Engineer: The target is small ribosomal subunit protein uS15 from Dehalococcoides mccartyi.

Target sequence: MDKQEKSLIINEFKKSENDTGSTEVQVALLTARIHQLTTHMIANKHDFHTKRSLLTLVGRRRRLLSYMRNNNGAGYQELIANLGLRK

Starting nanobody, numbered sequentially along the chain: QLQLQESGPGLVKPSETLSLTCTVSGGSLSGGNYQWGWIRQPPGKGLEWIGHIYVRGFTSYNPSLENRVTISVDTSKNQFSLKLSSVTAADTAVYYCARASDSVDIPGIYDYRGQGTLVTVSS

Folding the sequences together gives this model.
């Protein structure tokens, strides 16, 4: 699996630990997995199971970001900027 | 209009490092909230995500490529690059650079992609 990738992501986001450190790591990991699935979907647009998984991950990421925005607005803004997330 | 163009050697010897550059024109790497990355398609297979470089330098890589991949950016040349070390025949593929538009509410899609360049790993 991705032990080294998880370690790199975790180390990048642990530096600003508040109540949201675990949330930041989860968002980053979800974003990476979302990219893996969207890349797969380019050539497999009719793969309903992958599309359903993708939408589930996007929904989970959105809920975590909403939580973070409500509880740590400054941390939220920095996270979306670092991950290149729009709006 | 934004354009992405891959460049680099089309033939790489086994155990060496594959090195590609993506040149971005009609737009800026440092503008906006976009993700810049590499994908590839081995012969007869689907597309595989290699990795992305995020705004401000954070990178994320496909775990299947383990410590062999590095993506870097040169904003002065408006370029980003891929290095894949210790290549084997399994790394033969068409390589594409791409921009992803990802948002809080809408999953990322590649809105611009290069034409692709074939890299063959062979003696």
């Amino acid at each position: 699996m991705d032990k080294q990738e998880k370690s790199l992501i975790i180390n990048e986001f642990k530096k600003s630990e508040n109540d949201t450190g675990s949330t930041e790591v989860q968002v980053a990991l979800l974003t990476a997995r979302i990219h893996q699935l969207t890349t797969h979907m380019i050539a497999n647009k009719h793969d309903f199971h992958t599309k359903r998984s993708l939408l589930t991950l996007v929904g989970r990421r959105r809920r975590l970001l909403s939580y973070m925005r409500n509880n740590n607005g400054a941390g939220y803004q920095e996270l979306i900027a670092n991950l290149g997330l729009r709006k | 209009q934004l354009q992405l163009q891959e460049s680099g050697p089309g033939l790489v010897k086994p155990s060496e490092t594959l090195s590609l550059t993506c040149t971005v024109s009609g737009g800026s790497l440092s503008g906006g909230n976009y993700q810049w990355g590499w994908i590839r398609q081995p012969p007869g297979k689907g597309l595989e995500w290699i990795g992305h470089i995020y705004v401000r330098g954070f990178t994320s890589y496909n775990p299947s490529l383990e410590n062999r991949v590095t993506i870097s950016v040169d904003t002065s040349k408006n370029q980003f690059s891929l290095k894949l070390s210790s290549v084997t025949a399994a790394d033969t593929a068409v390589y594409y650079c791409a921009r992803a538009s990802d948002s809080v509410d809408i999953p990322g899609i590649y809105d611009y992609r290069g034409q692709g360049t074939l890299v063959t790993v062979s003696s």

Analyst: All structures and binding outcomes here come from predictions of the complex, not from measurements.

Engineer: What does S60L in the binder's CDR2 do?

Analyst: It brings a predicted gain and is carried forward. Serine hydrogen-bonds to target E5, whereas leucine rests against target I10, A28, T31 and L83. That patch is largely nonpolar, which probably makes a hydrophobic side chain worth more here than the lost bond.

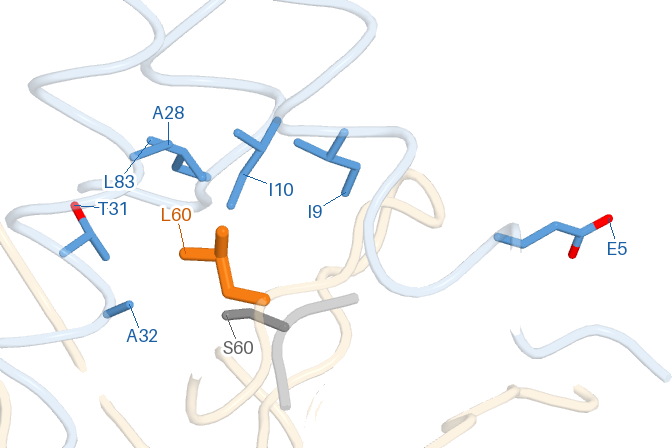
S60L, with the old side chain gray, the new one orange, and target residues including E5, I10, A28, T31 and L83 blue. The close-ups each come from a single predicted structure, whose polar contacts are dashed; only those that persist from model to model count as bonds in the text.

Engineer: And adding G108P in CDR3?

Analyst: That is predicted to be very damaging. The glycine backbone hydrogen-bonds to target T38, and with proline no reliable binding arrangement emerges. The loop as it stands may be unable to accommodate proline's constrained backbone.

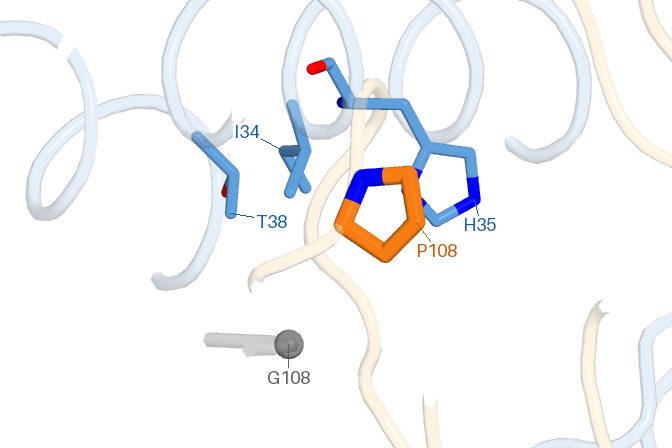
G108P, overlaid on the earlier design's pose, with target I34, H35 and T38.

Engineer: How does T59E in CDR2 fare?

Analyst: It is expected to hurt. Neither residue keeps steady contact with the target, so the effect looks indirect. Binder H52 loses its hydrogen bond to target H35, and binder R56 no longer lies against target A81.

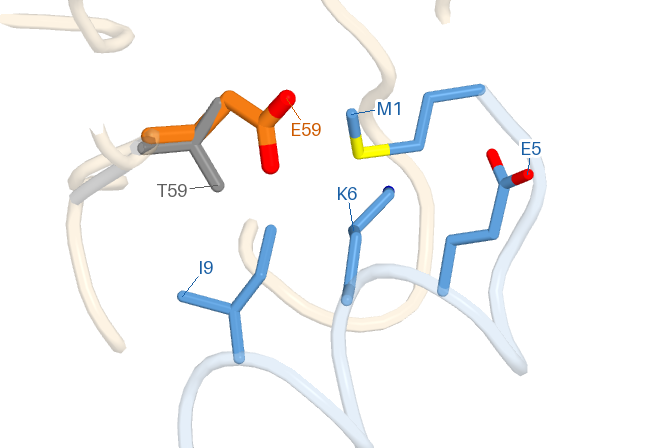
T59E beside target M1, E5, K6 and I9.

Engineer: What about Y61H, also in CDR2?

Analyst: It is predicted to be harmless, but is not kept. Tyrosine only grazes target S7 and A32, and histidine only A32, so there seems little to lose. Binder L60 adds a contact with target I9, without evident benefit.

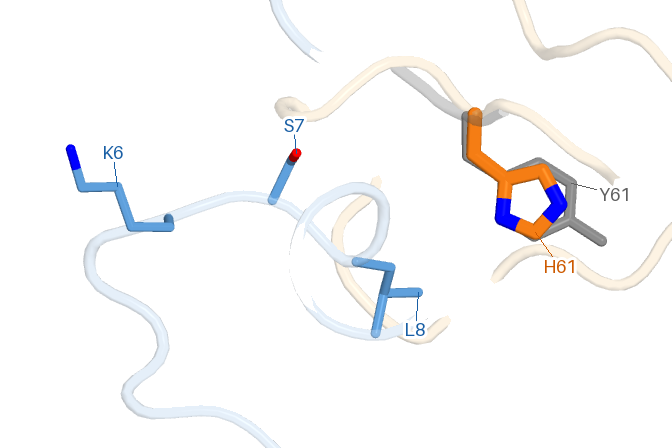
Y61H near target K6, S7 and L8.

Engineer: What happens with D102L in CDR3?

Analyst: The result is a predicted loss. Leucine retains the contacts with target H35 and L85 and the backbone hydrogen bond with target R86, but cannot form aspartate's salt bridge to target R61. The missing charge is a likely cause, though binder Y34 and S103 also lose contacts with target R86.

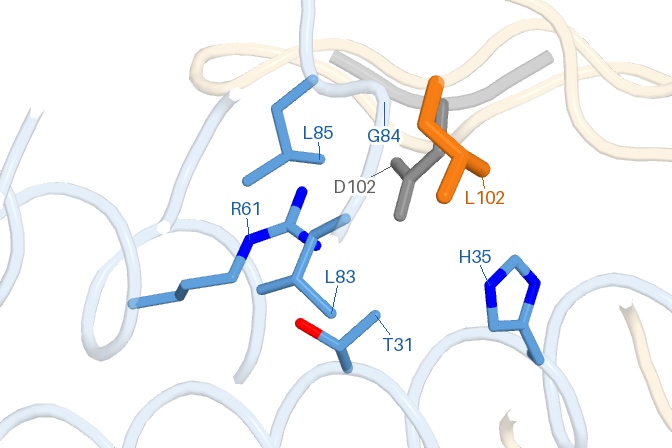
D102L among target residues including H35, R61 and L85.

Engineer: How about Y54W in CDR2?

Analyst: This edit is predicted to be harmful. Tyrosine hydrogen-bonds to target H35 and touches N82 and L83. Tryptophan instead bonds to the target's L83 backbone and sits against L83 and G84. Binder R56 also loses its contacts with target E78, A81 and N82, suggesting that the larger ring unsettles its surroundings.

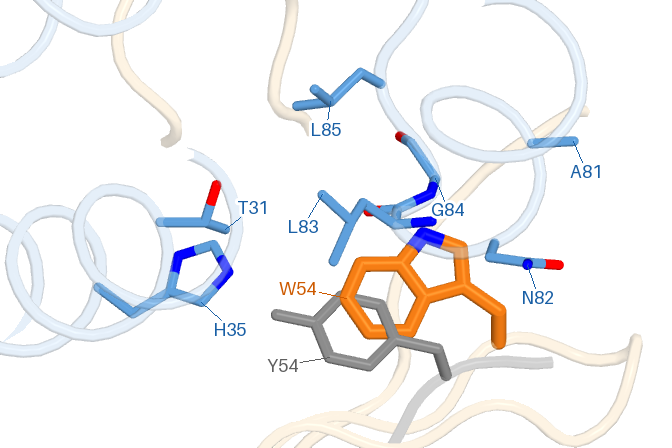
Y54W with target H35 and the stretch from A81 to L85.

Engineer: What does S103E do in CDR3?

Analyst: It is predicted to be tolerated, with no gain, so serine stays. Both residues hydrogen-bond to target R61 through the backbone, which may explain the tolerance. Serine's contact with target R86 disappears, as does the bond from binder H52 to target H35.

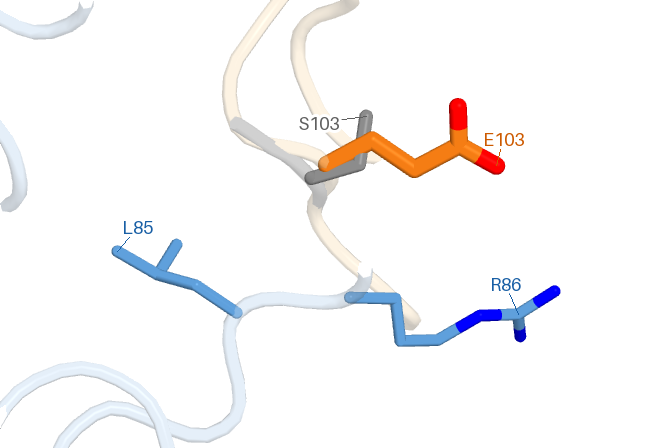
S103E beside target L85 and R86.

Engineer: And D102W in the same loop?

Analyst: That gives a large predicted loss. The design has no dependable placement on the target, so its contacts are unknown. Tryptophan removes the charge that pairs with target R61 and is plausibly too bulky beside target H35 and L85.

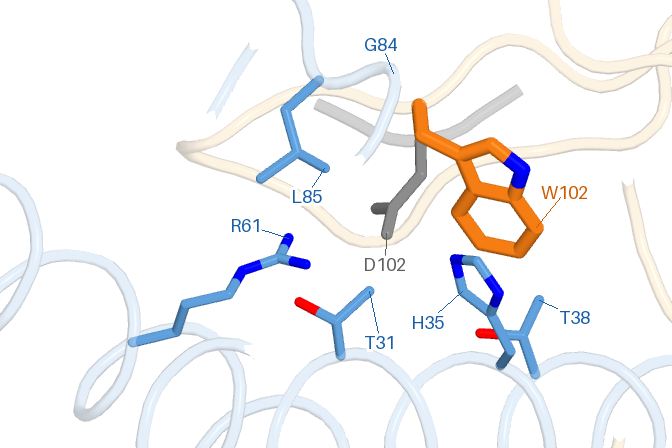
D102W with target T31, H35, T38, R61, G84 and L85.

Engineer: What comes of F58Q in CDR2?

Analyst: Predicted binding is essentially unchanged, and the edit is not kept. Either side chain lies against target N82, so that contact does not appear to need an aromatic ring. Binder N33 loses a backbone hydrogen bond to target R86 at little apparent cost.

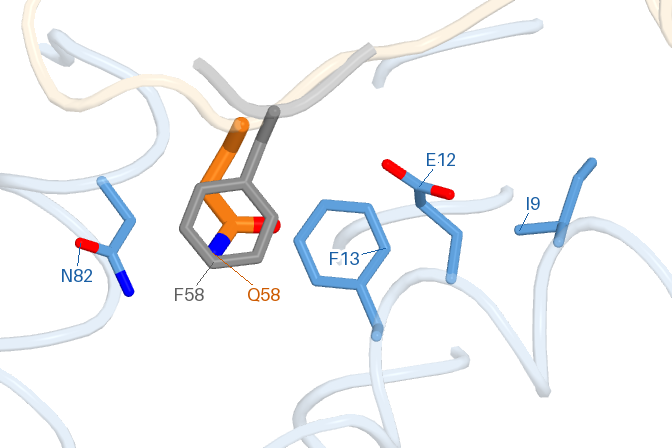
F58Q near target I9, E12, F13 and N82.

Engineer: What about T59I next door?

Analyst: It is expected to hurt. Like threonine, isoleucine has no lasting target contact, but binder L60 trades target L83 for A32. Since both charged and hydrophobic replacements fare worse, threonine may support the local shape of CDR2, though the contacts do not establish that.

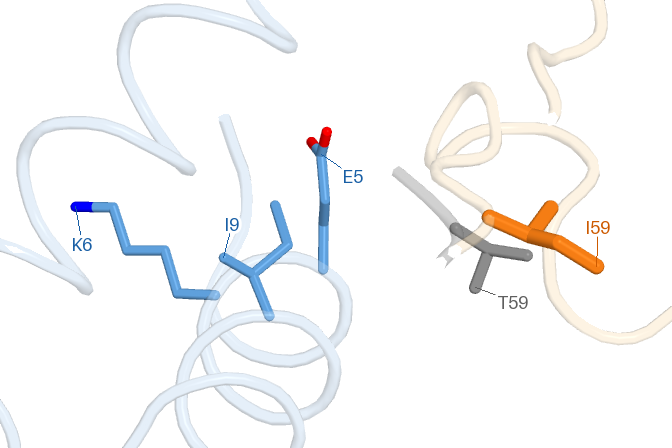
T59I beside target E5, K6 and I9.

Engineer: How does the design with D105L in CDR3 compare?

Analyst: It shows a large predicted loss. Aspartate only brushes target V58, R62 and K87, yet the leucine design yields no trustworthy complex. Such light contacts do not explain the size of the effect, although a negative charge may suit these basic surroundings.

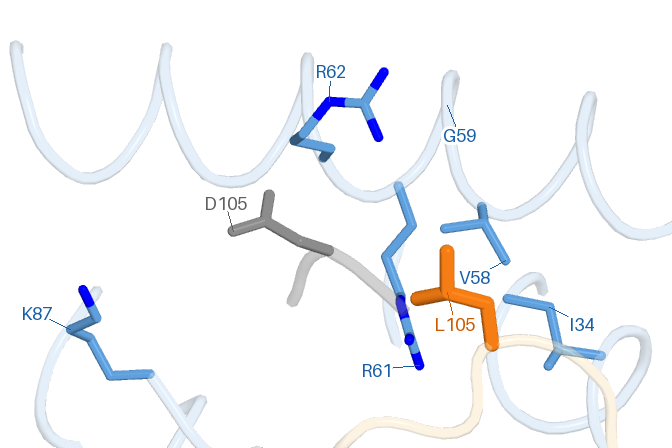
D105L, overlaid on the earlier design's pose, with target residues including V58, R61, R62 and K87.

Engineer: And R56Y in CDR2?

Analyst: It is predicted to be highly damaging. Arginine forms a salt bridge with target E78, touches A81 and hydrogen-bonds to N82. With tyrosine, the binder's position becomes uncertain. A neutral, rigid ring probably cannot replace that long, positively charged side chain.

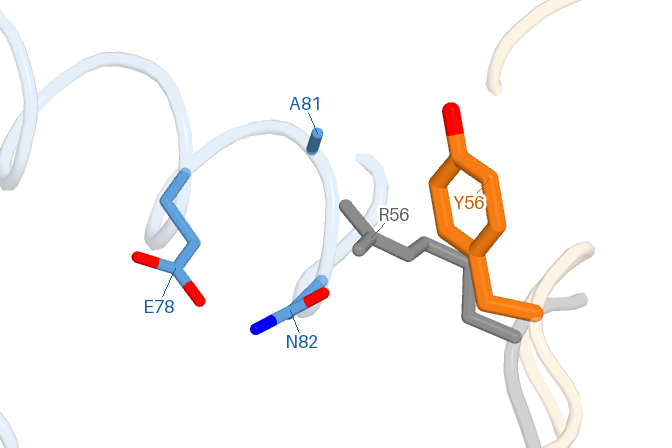
R56Y with target E78, A81 and N82.

Engineer: What is the effect of L60A?

Analyst: A predicted loss, so leucine stays. Alanine just grazes target A32, where leucine reaches I10, A28, T31 and L83. Contacts around target H35 rearrange too. Together with the serine result, this suggests the patch rewards a larger nonpolar side chain.

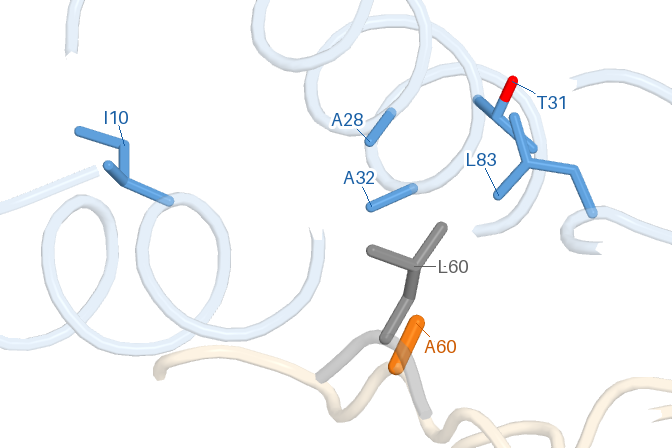
L60A among target I10, A28, T31, A32 and L83.

Engineer: How does D102Y in CDR3 turn out?

Analyst: It is expected to hurt badly. Tyrosine keeps the backbone bond with target R86 and lies against target I34, H35 and T38, but gives up the R61 salt bridge and L85 contact. All three replacements lack the charge and both aromatics fare worst, so bulk probably compounds the loss.

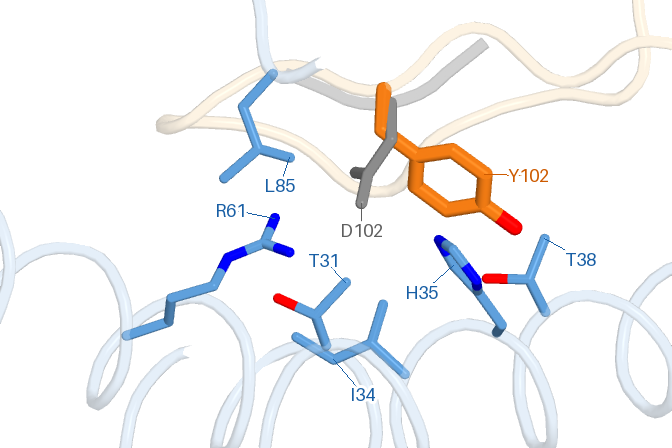
D102Y with target T31, I34, H35, T38, R61 and L85.

Engineer: What about I106G, further along CDR3?

Analyst: It is predicted to be advantageous, making S60L+I106G the best design so far. Isoleucine hardly reaches target V58, while glycine makes a backbone hydrogen bond to target R61, perhaps because the loop can bend more freely. Other contacts shift as well. Binder F58 gains a backbone bond with target N82, binder H52 and Y54 lose their bonds to target H35, and binder R56 loses its salt bridge to target E78.

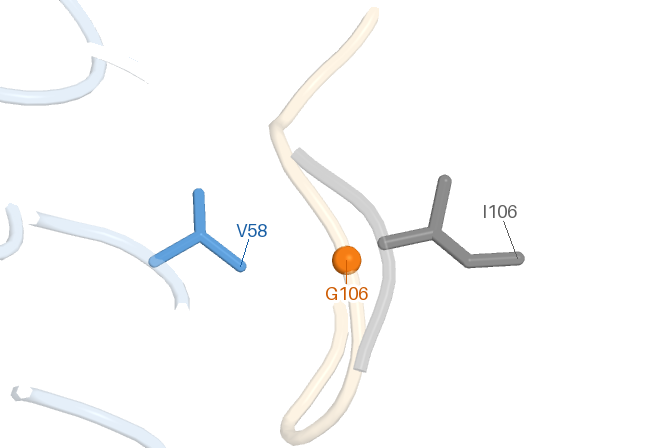
I106G beside target V58.

Engineer: What does G108P do in this design?

Analyst: Here it is predicted to be helpful, and it joins the best design so far. Glycine now only skims target I34 and T38, whereas proline's ring settles against I34, H35 and T38 on that helix. Binder V104 also gains contacts with target I80 and R86. Only I106G separates this design from the earlier proline one, so flexibility at binder position 106 may let the loop accept the ring.

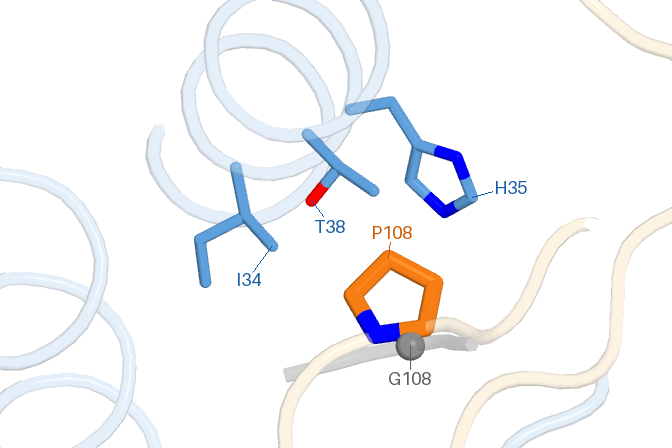
G108P with target I34, H35 and T38.

Engineer: And V104I in CDR3?

Analyst: It is predicted to be neutral, so valine stays. Both residues touch target L65 and K87 and share a backbone bond with R86. Isoleucine exchanges packing against target I80 and R86 for R62. Binder G106 loses its bond to target R61 while binder N33 gains one to target R86, so the changes may cancel.

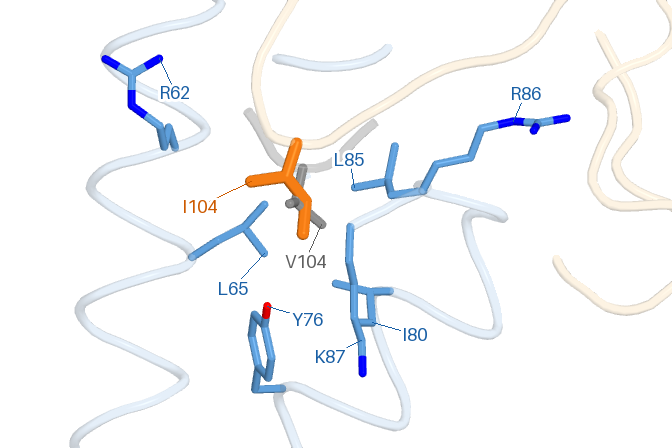
V104I among target residues including R62, L65, I80, R86 and K87.

Engineer: How does S101D in CDR3 fare?

Analyst: The edit is predicted to be tolerated, but is not carried forward. Serine's hydrogen bond to target R86 becomes a salt bridge, while binder V104 stops packing against that arginine. The new charge pair may merely offset the lost contact.

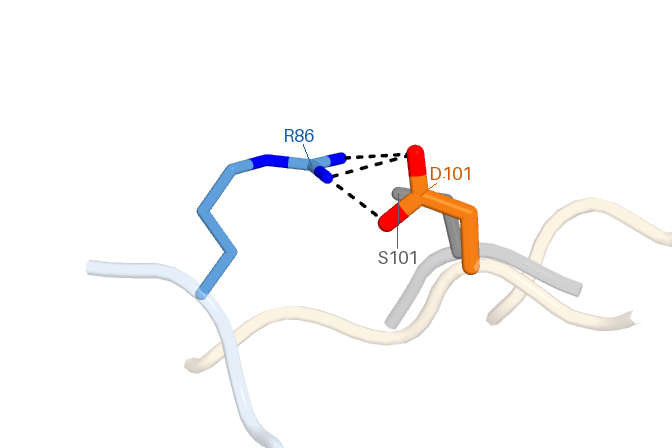
S101D beside target R86.

Engineer: What happens with P108K?

Analyst: That brings a large predicted loss. Proline's contacts with target I34, H35 and T38 vanish, and lysine finds no steady partner. Binder framework residues L47 and N62 also lose packing against target T39 and Q36, respectively. A long, charged side chain seems poorly suited to this part of the helix.

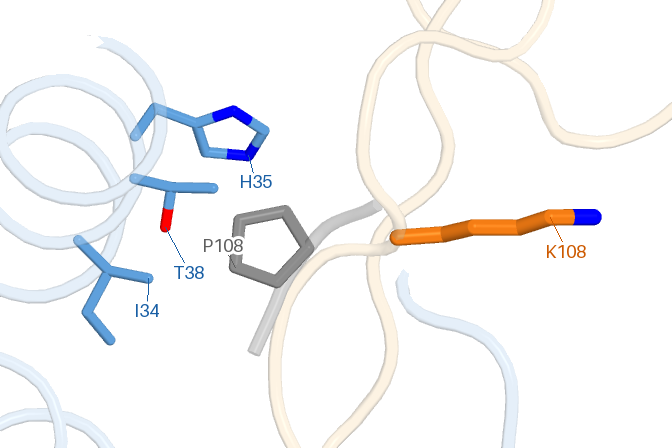
P108K with target I34, H35 and T38.

Engineer: Which design is best overall?

Analyst: S60L+I106G+G108P, with a large predicted gain over the start and a confidently modelled interface.

Its sequence is: QLQLQESGPGLVKPSETLSLTCTVSGGSLSGGNYQWGWIRQPPGKGLEWIGHIYVRGFTLYNPSLENRVTISVDTSKNQFSLKLSSVTAADTAVYYCARASDSVDGPPIYDYRGQGTLVTVSS

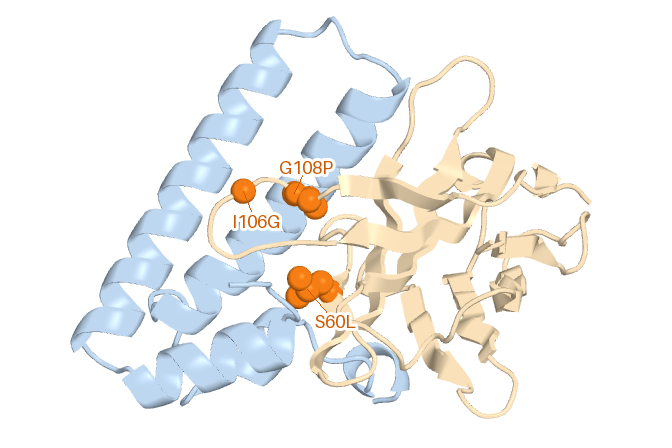
The whole final complex, with the target pale blue, the binder pale orange and the changes S60L+I106G+G108P as orange spheres.

Engineer: So what does this target want from a binder?

Analyst: The predictions favor nonpolar packing along the target helix from T31 to A43. Binder leucine 60 and proline 108 supply it, with proline favored only once glycine replaces isoleucine at 106. Binder I39, L47, W49, H52 and Y110 also line that helix, although no edit tests them.

At target R61 and the L85 to K87 tail, they favor binder aspartate 102 for its salt bridge, valine or isoleucine at 104, and backbone hydrogen bonds from CDR3. In CDR2, tyrosine is preferred to tryptophan at 54, against target N82 to G84. They also favor keeping binder R56, T59 and D105, though none has a steady target contact in the final model.

Binder positions 58, 61, 101 and 103 tolerate the replacements tried. The predictions argue against small side chains at 60, hydrophobic or aromatic ones at 102, and lysine at 108.